User: The target is an NB-ARC domain-containing protein from fabids.

Target sequence: MKINTAKLCLFVGWVVLGKTTLAKKVYHHSDIRRHFEGFAWAYISQQCKTRDVWEGILVKLTSPTKDERDQILKMTHEELAKKLNQVQQEKRCLVILDDIWSTEAWDLLSPAFPSGQVSSKILVTTRNREVAIAYRSRRFST

Starting minibinder: DLRRRRRLRARYTDPSGNDVIIDIYFDEDDDDFFDNPDPRAFVKITIDGSSVSGYYDSKTVLKMIVKGIINGDVEEYDD

Co-folded model of the target and the binder:
Amino acid sequence: MKINTAKLCLFVGWVVLGKTTLAKKVYHHSDIRRHFEGFAWAYISQQCKTRDVWEGILVKLTSPTKDERDQILKMTHEELAKKLNQVQQEKRCLVILDDIWSTEAWDLLSPAFPSGQVSSKILVTTRNREVAIAYRSRRFST
Amino acid sequence: DLRRRRRLRARYTDPSGNDVIIDIYFDEDDDDFFDNPDPRAFVKITIDGSSVSGYYDSKTVLKMIVKGIINGDVEEYDD
Repeated sequence: MKINTAKLCLFVGWVVLGKTTLAKKVYHHSDIRRHFEGFAWAYISQQCKTRDVWEGILVKLTSPTKDERDQILKMTHEELAKKLNQVQQEKRCLVILDDIWSTEAWDLLSPAFPSGQVSSKILVTTRNREVAIAYRSRRFST
Repeated sequence: DLRRRRRLRARYTDPSGNDVIIDIYFDEDDDDFFDNPDPRAFVKITIDGSSVSGYYDSKTVLKMIVKGIINGDVEEYDD
């Protein structure tokens, strides 16, 4: 029996380049590319909308046809979060959430990410020490 | 002083069933660690409660982190 969990991996830094560099090296590492089946990198700005972030990730993970993309545009927030959860349960996905600026930003984004036993992983980077402290001991999957 | 350093902890079960904990300690000013192969990080590896430690280059440290991501978890840890 194998146990796979979705994990929140939080890399914290006072300097963006240090943490983004690690995330880039992980994302492009040959063992990572071999292990995971879907990849998405989302840069999180203070002005971004949750829906735009979720939609972008879903497009990256599923490479939709034109018709499928039109269906995505019609989804509600709840349907979009549910679809993202489903995809990450069905595929081994690696999702980078780059530069989460506050704990509130994570609270808004987190419904789209699995909390159970799945093989998909989420890597979060932040320059905000409060975010790092709030997530330091958390496990996303349980 | 290691108590002042931030660290990454990779934790997983190896194929033999051993509990592996890898603690990677960075200096606070180590922003370019993964861009430069010359800097080394202090690493403590604990297997079944027995520990070894030493200094490892950035490529080896990256492999340790990647192994943790694939096989278990990696999280930032502060004493």

Expert: All structures and effects described here come from prediction rather than measurement, and real binding may differ.

User: On the binder's helix, L62 rests against target K25 and H29, and V66 against H29 and I32. Does the L62M, V66I variant keep, gain or lose binding?

Expert: It is predicted to keep it, so the starting design remains the current lead. M62 meets target L22 and K25, and I66 adds V26. Both positions stay hydrophobic, which probably explains the tolerance.

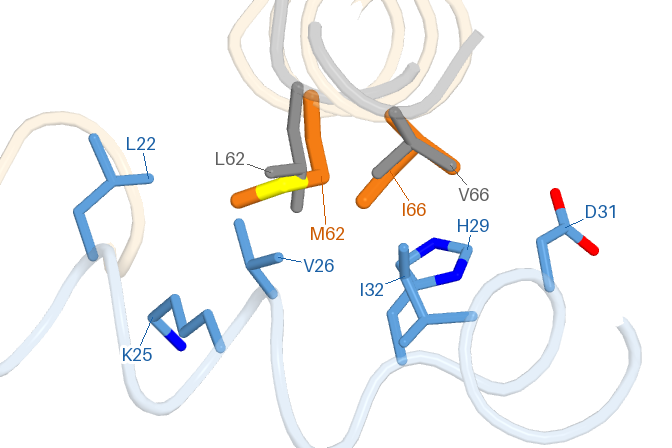
V66I and L62M near target K25, V26 and H29, with old side chains gray, new ones orange and target residues blue. Dashes in these pictures mark polar contacts in a single prediction; the description keeps to bonds found in a majority of the models.

User: Binder R6 lies near the target's like-charged K19 and R129, L62 touches K25 and H29, and K63 grazes H29. Does R6Y, L62N, K63V lose or gain affinity?

Expert: It loses predicted affinity. Y6 finds target W14 and V63 still grazes H29, but polar N62 only skims the surface. Lost hydrophobic packing there may outweigh any relief from repulsion.

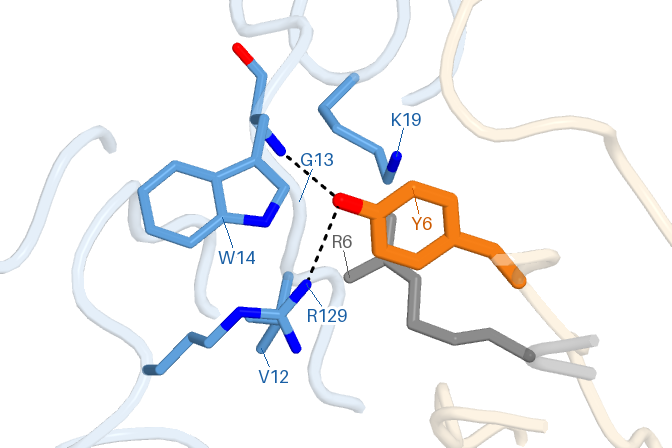
R6Y near target W14, K19 and R129.

User: Binder F34 contacts target L22 and K25, I69 contacts V26 and F36, and I70 covers D31, I32 and H35. Evaluate F34I, I69V, I70G.

Expert: It probably underperforms the current lead. I34 loses a backbone hydrogen bond to target K25, V69 trades V26 for I32, and G70 has only a backbone hydrogen bond to H35. Removing the side chain at 70 plausibly costs most.

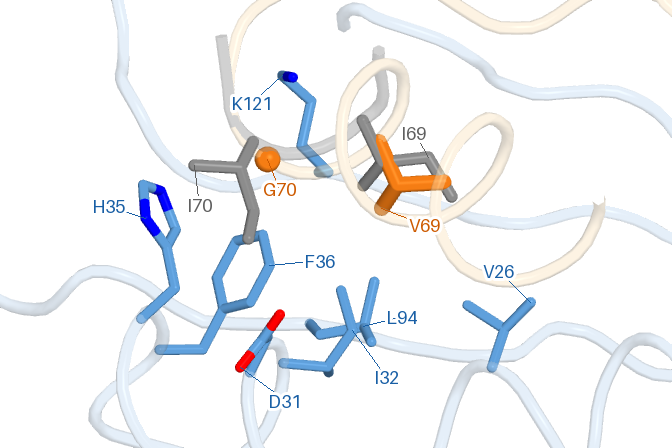
I69V and I70G near target I32, H35 and F36.

User: Binder D35 touches target T21, I69 touches V26 and F36, and E76 touches V12. If built, would D35E, I69E, E76R beat the current lead?

Expert: Probably not; it would fall short. E35 keeps target T21 and R76 moves to W14. E69 forms a salt bridge with K121 but abandons V26 and F36, suggesting that charge poorly replaces hydrophobic contact here.

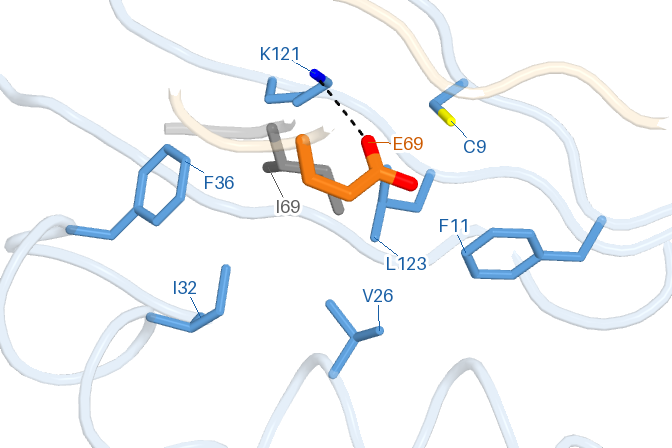
I69E near target V26, F36 and K121.

User: Binder I69 sits against target V26 and F36, and E76 against V12. Is I69V, E76Q likely to hurt the interaction?

Expert: No, it should help, and this variant becomes the current lead. V69 contacts target C9, V26, I32 and F36, while Q76 hydrogen-bonds to the V12 backbone. Binder V74 also gains target C9. Valine may let the helix settle closer, and glutamine can donate a hydrogen bond where glutamate cannot, though their contributions are not separated.

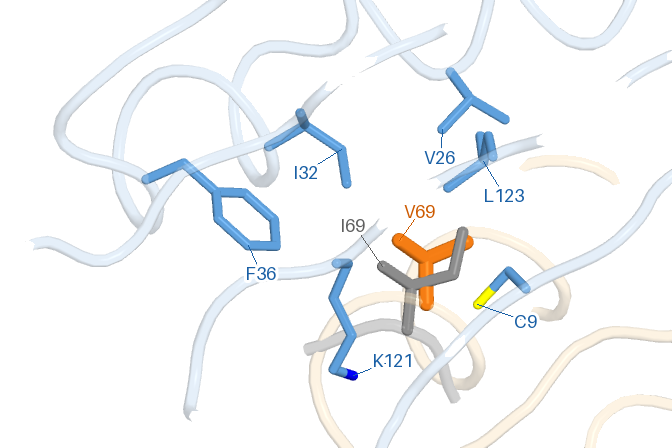
I69V near target C9, V26, I32 and F36.

User: In this lead, binder D35 forms a salt bridge with target K25, and E75 with R136 and R139. Is D35N, E75V worse at binding?

Expert: No, it is predicted to be equivalent, and the lead stands. N35 hydrogen-bonds to target K25, while V75 only brushes L10 and R136. These salt bridges seem dispensable, perhaps because water competes for the charges.

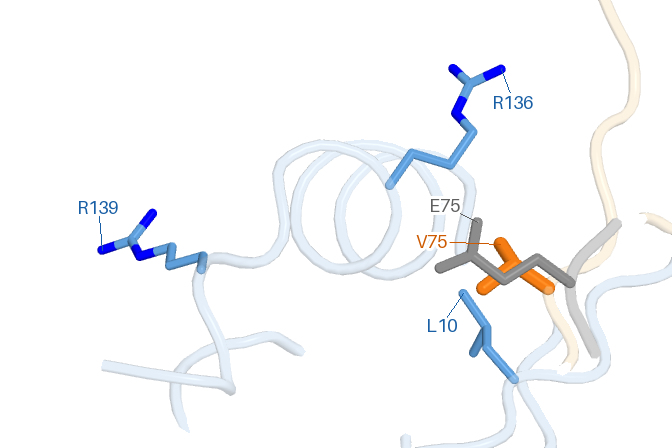
E75V near target L10, R136 and R139.

User: Binder R6 touches target W14, F34 touches L22 and K25, and I65 touches L22. Should R6K, F34W, I65V keep, gain or lose binding?

Expert: It is likely to keep it, leaving the lead unchanged. W34 adds target T21, K6 has no lasting contact and V65 makes only light ones. The binder shifts, and its V74 loses a backbone hydrogen bond to target L10. The larger ring may compensate.

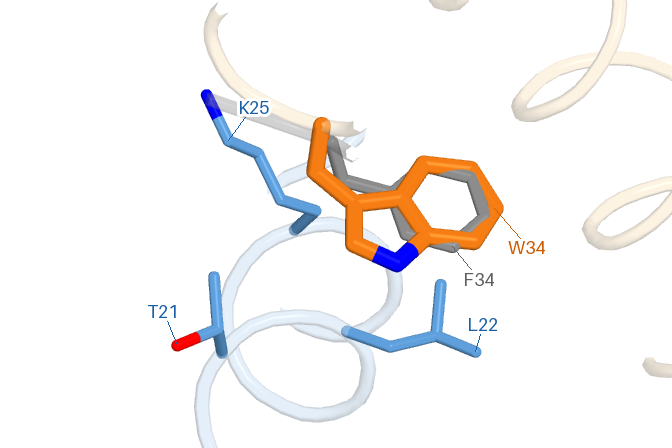
F34W near target T21, L22 and K25.

User: Binder I65 meets target L22, and I70 meets D31, I32 and H35. Strand residue V74 contacts target C9 and F11 and pairs backbones with L10. Does I65V, I70Y, V74M lose or gain affinity?

Expert: It loses a great deal of predicted affinity. V65 keeps target L22, Y70 moves to H35 and F36, and M74 retains only C9. Since the previous variant tolerated I65V, poor fit at 70 or 74 is the likelier cause.

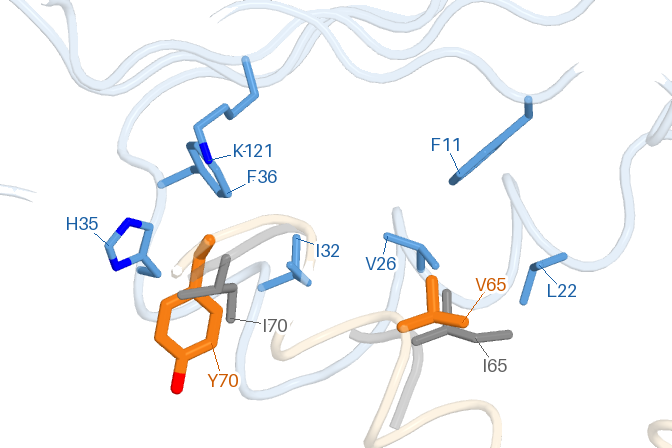
I70Y and I65V near target L22, H35 and F36.

User: Binder F34 touches target L22 and K25, V69 nestles among C9, V26, I32 and F36, and Y77 leans on R136. Evaluate F34Y, V69T, Y77E.

Expert: It probably underperforms the current lead. Y34 adds target T21, E77 loses contact, and T69 keeps only I32 from that pocket. Threonine is shaped like valine, but its hydroxyl probably suits these nonpolar neighbors poorly.

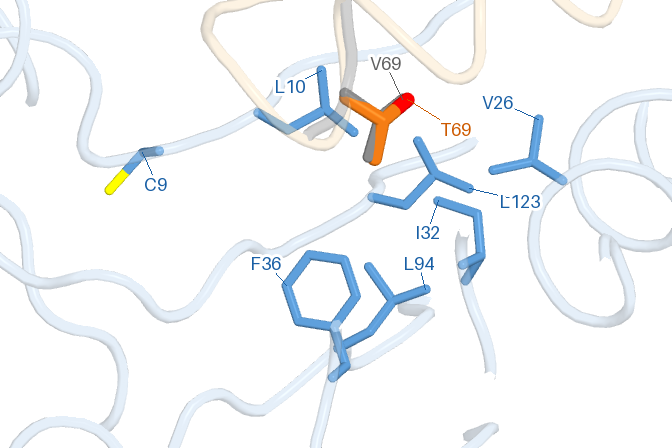
V69T near target C9, V26, I32 and F36.

User: Binder K63 grazes target H29, I70 covers D31, I32 and H35, and the backbone of loop residue G72 hydrogen-bonds to K121. Would K63E, I70V, G72D beat the current lead?

Expert: Probably not; it would fall far short. E63 hydrogen-bonds to target H29 but approaches like-charged D31, V70 keeps only H35, and D72 loses the K121 bond. The binder moves and its V74 unpairs from target L10. Any of the three mutations could contribute.

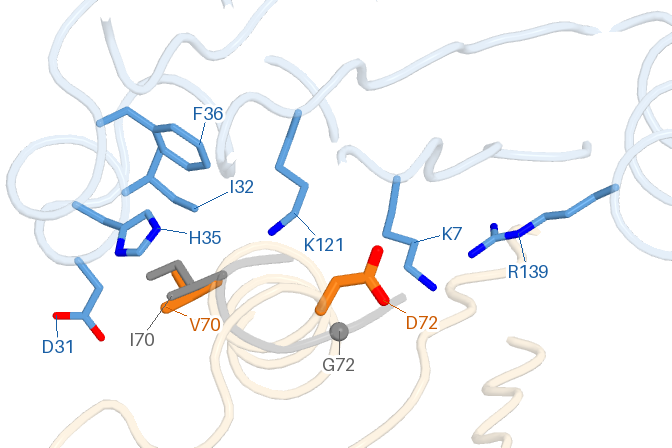
I70V and G72D near target H35, K121 and R139.

User: Binder K63 grazes target H29, V66 touches H29 and I32, and V74 touches C9 and F11. Is K63P, V66F, V74I likely to hurt the interaction?

Expert: Yes, it likely hurts badly. P63 makes no steady contact, F66 adds target K25 and V26, and I74 keeps its side-chain contacts but loses backbone pairing with L10. Proline may distort the helix, and the bulkier residues may push neighbors away.

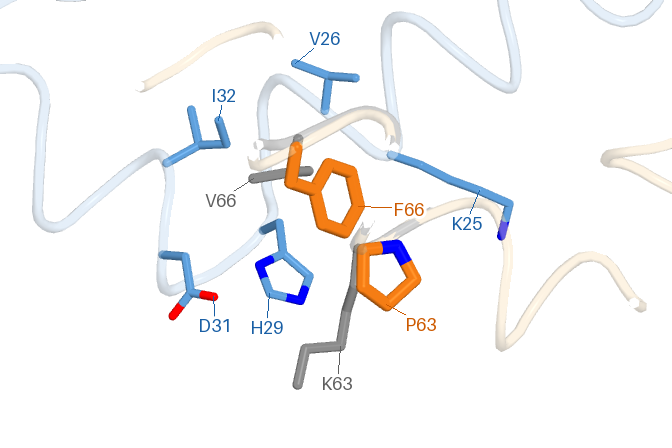
V66F and K63P near target K25, V26 and H29.

User: Binder V66 contacts target H29 and I32, and G72 bonds to K121. Is V66I, G72A worse at binding?

Expert: Yes, it is predicted to be far worse. I66 adds target V26, but A72 loses the K121 bond and the binder shifts. V66I was tolerated alongside L62M in the starting design, so suspicion falls on G72A. The loop may need a backbone shape that only glycine adopts easily.

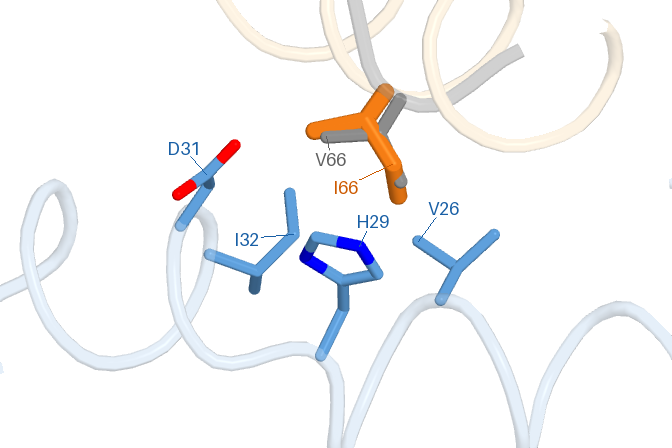
V66I near target V26, H29 and I32.

User: Binder D35 pairs with target K25, and G72 bonds to K121. Does D35E, G72M keep, gain or lose binding?

Expert: It is likely to lose binding heavily. E35 and M72 give up those bonds for target T21 and L10, respectively. The binder repositions and its V74 loses backbone pairing with L10. This again suggests a need for glycine at 72, although D35E may contribute.

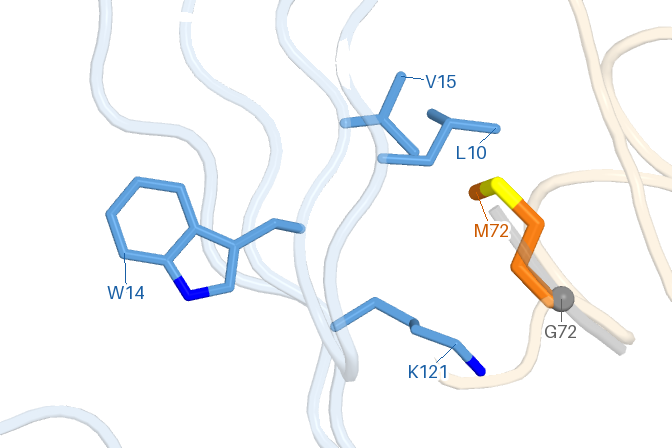
G72M near target L10 and K121, with the old binder overlaid on the new pose.

User: Binder P39 and G54 have no regular target contact, while D73 forms a salt bridge with target R139. Does P39A, G54D, D73T lose or gain affinity?

Expert: It gains predicted affinity and becomes the current lead. T73 rests against target K7, and binder E75 gains packing against target R136. Threonine favors strands and may steady this one. A39 and D54 still make no steady contact, but could act indirectly.

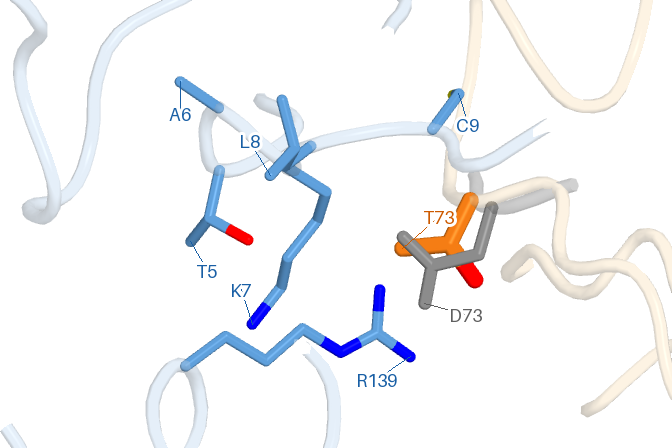
D73T near target K7 and R139.

User: Binder R6 touches target W14, K59 has no stable contact, and N71 brushes K121. Evaluate R6K, K59E, N71Y.

Expert: It probably matches the current lead, which stays. K6 keeps target W14, E59 remains uninvolved and Y71 only brushes K121. These positions seem peripheral.

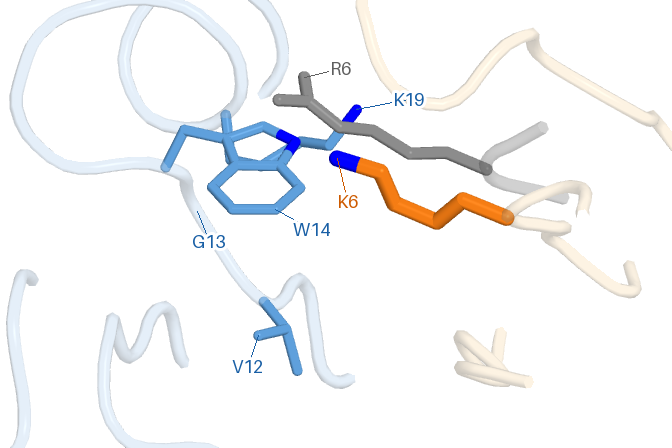
R6K near target W14 and K19.

User: Binder L8 touches target F11, N71 brushes K121, and D78 forms a salt bridge with R129. Would L8Y, N71Q, D78S beat the current lead?

Expert: Probably not; they would be even, so the lead holds. Y8 switches to target L22, Q71 still brushes K121, and S78 only skims W14 and R129. Another salt bridge appears expendable.

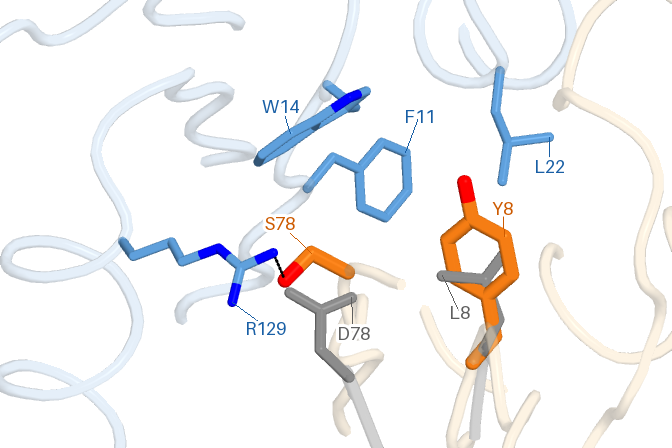
L8Y and D78S near target F11, L22 and R129.

User: Binder F26 has no steady contact, while Q76 touches target V12 and W14 and hydrogen-bonds to L10, V12 and R136. Is F26D, Q76R likely to hurt the interaction?

Expert: No, the interaction probably stays the same, and the lead is retained. D26 remains uninvolved, while R76 touches target V16 and hydrogen-bonds to its backbone. The binder shifts and its V74 unpairs from target L10. The contacts do not readily explain why this costs so little.

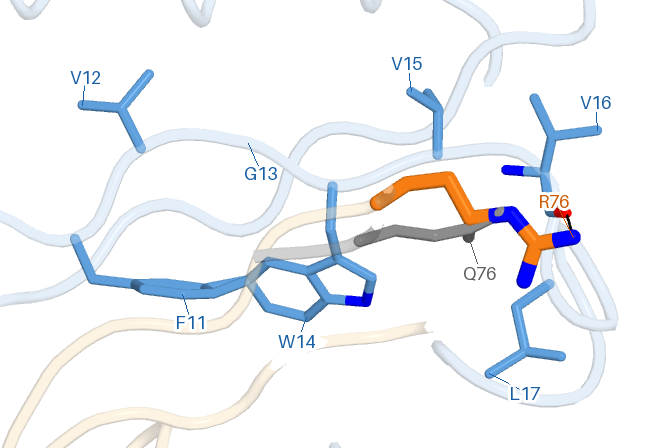
Q76R near target V12, W14 and V16.

User: Which design is best overall, and what does this target want?

Expert: The best carries P39A, G54D, I69V, D73T and E76Q, and is predicted to bind better than the start, with a confidently modelled interface.

Final sequence: DLRRRRRLRARYTDPSGNDVIIDIYFDEDDDDFFDNPDARAFVKITIDGSSVSDYYDSKTVLKMIVKGVINGTVEQYDD

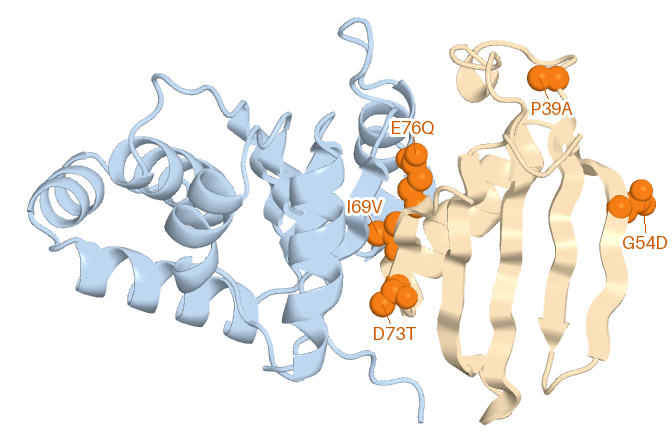
The final complex, with the target pale blue, the binder pale orange and mutated side chains as orange spheres.

Expert: The predictions favor a hydrophobic binder helix, with positions 62, 65 and 66 facing target L22, K25, H29 and I32. Valine suits 69, in the pocket around target C9, V26 and I32, and isoleucine suits 70, against I32 and H35. An aromatic residue at binder 34 covers target L22 and K25.

They also favor glycine at 72, bonded to target K121, followed by a strand with T73, V74 and Q76 running along target K7 to V12. Salt bridges from binder 35, 75 and 78 appear optional.

Although most mutations come in groups, the predictions argue against replacing G72, putting polar residues at 62 or 69, resizing I70, enlarging V74 or placing proline in the helix.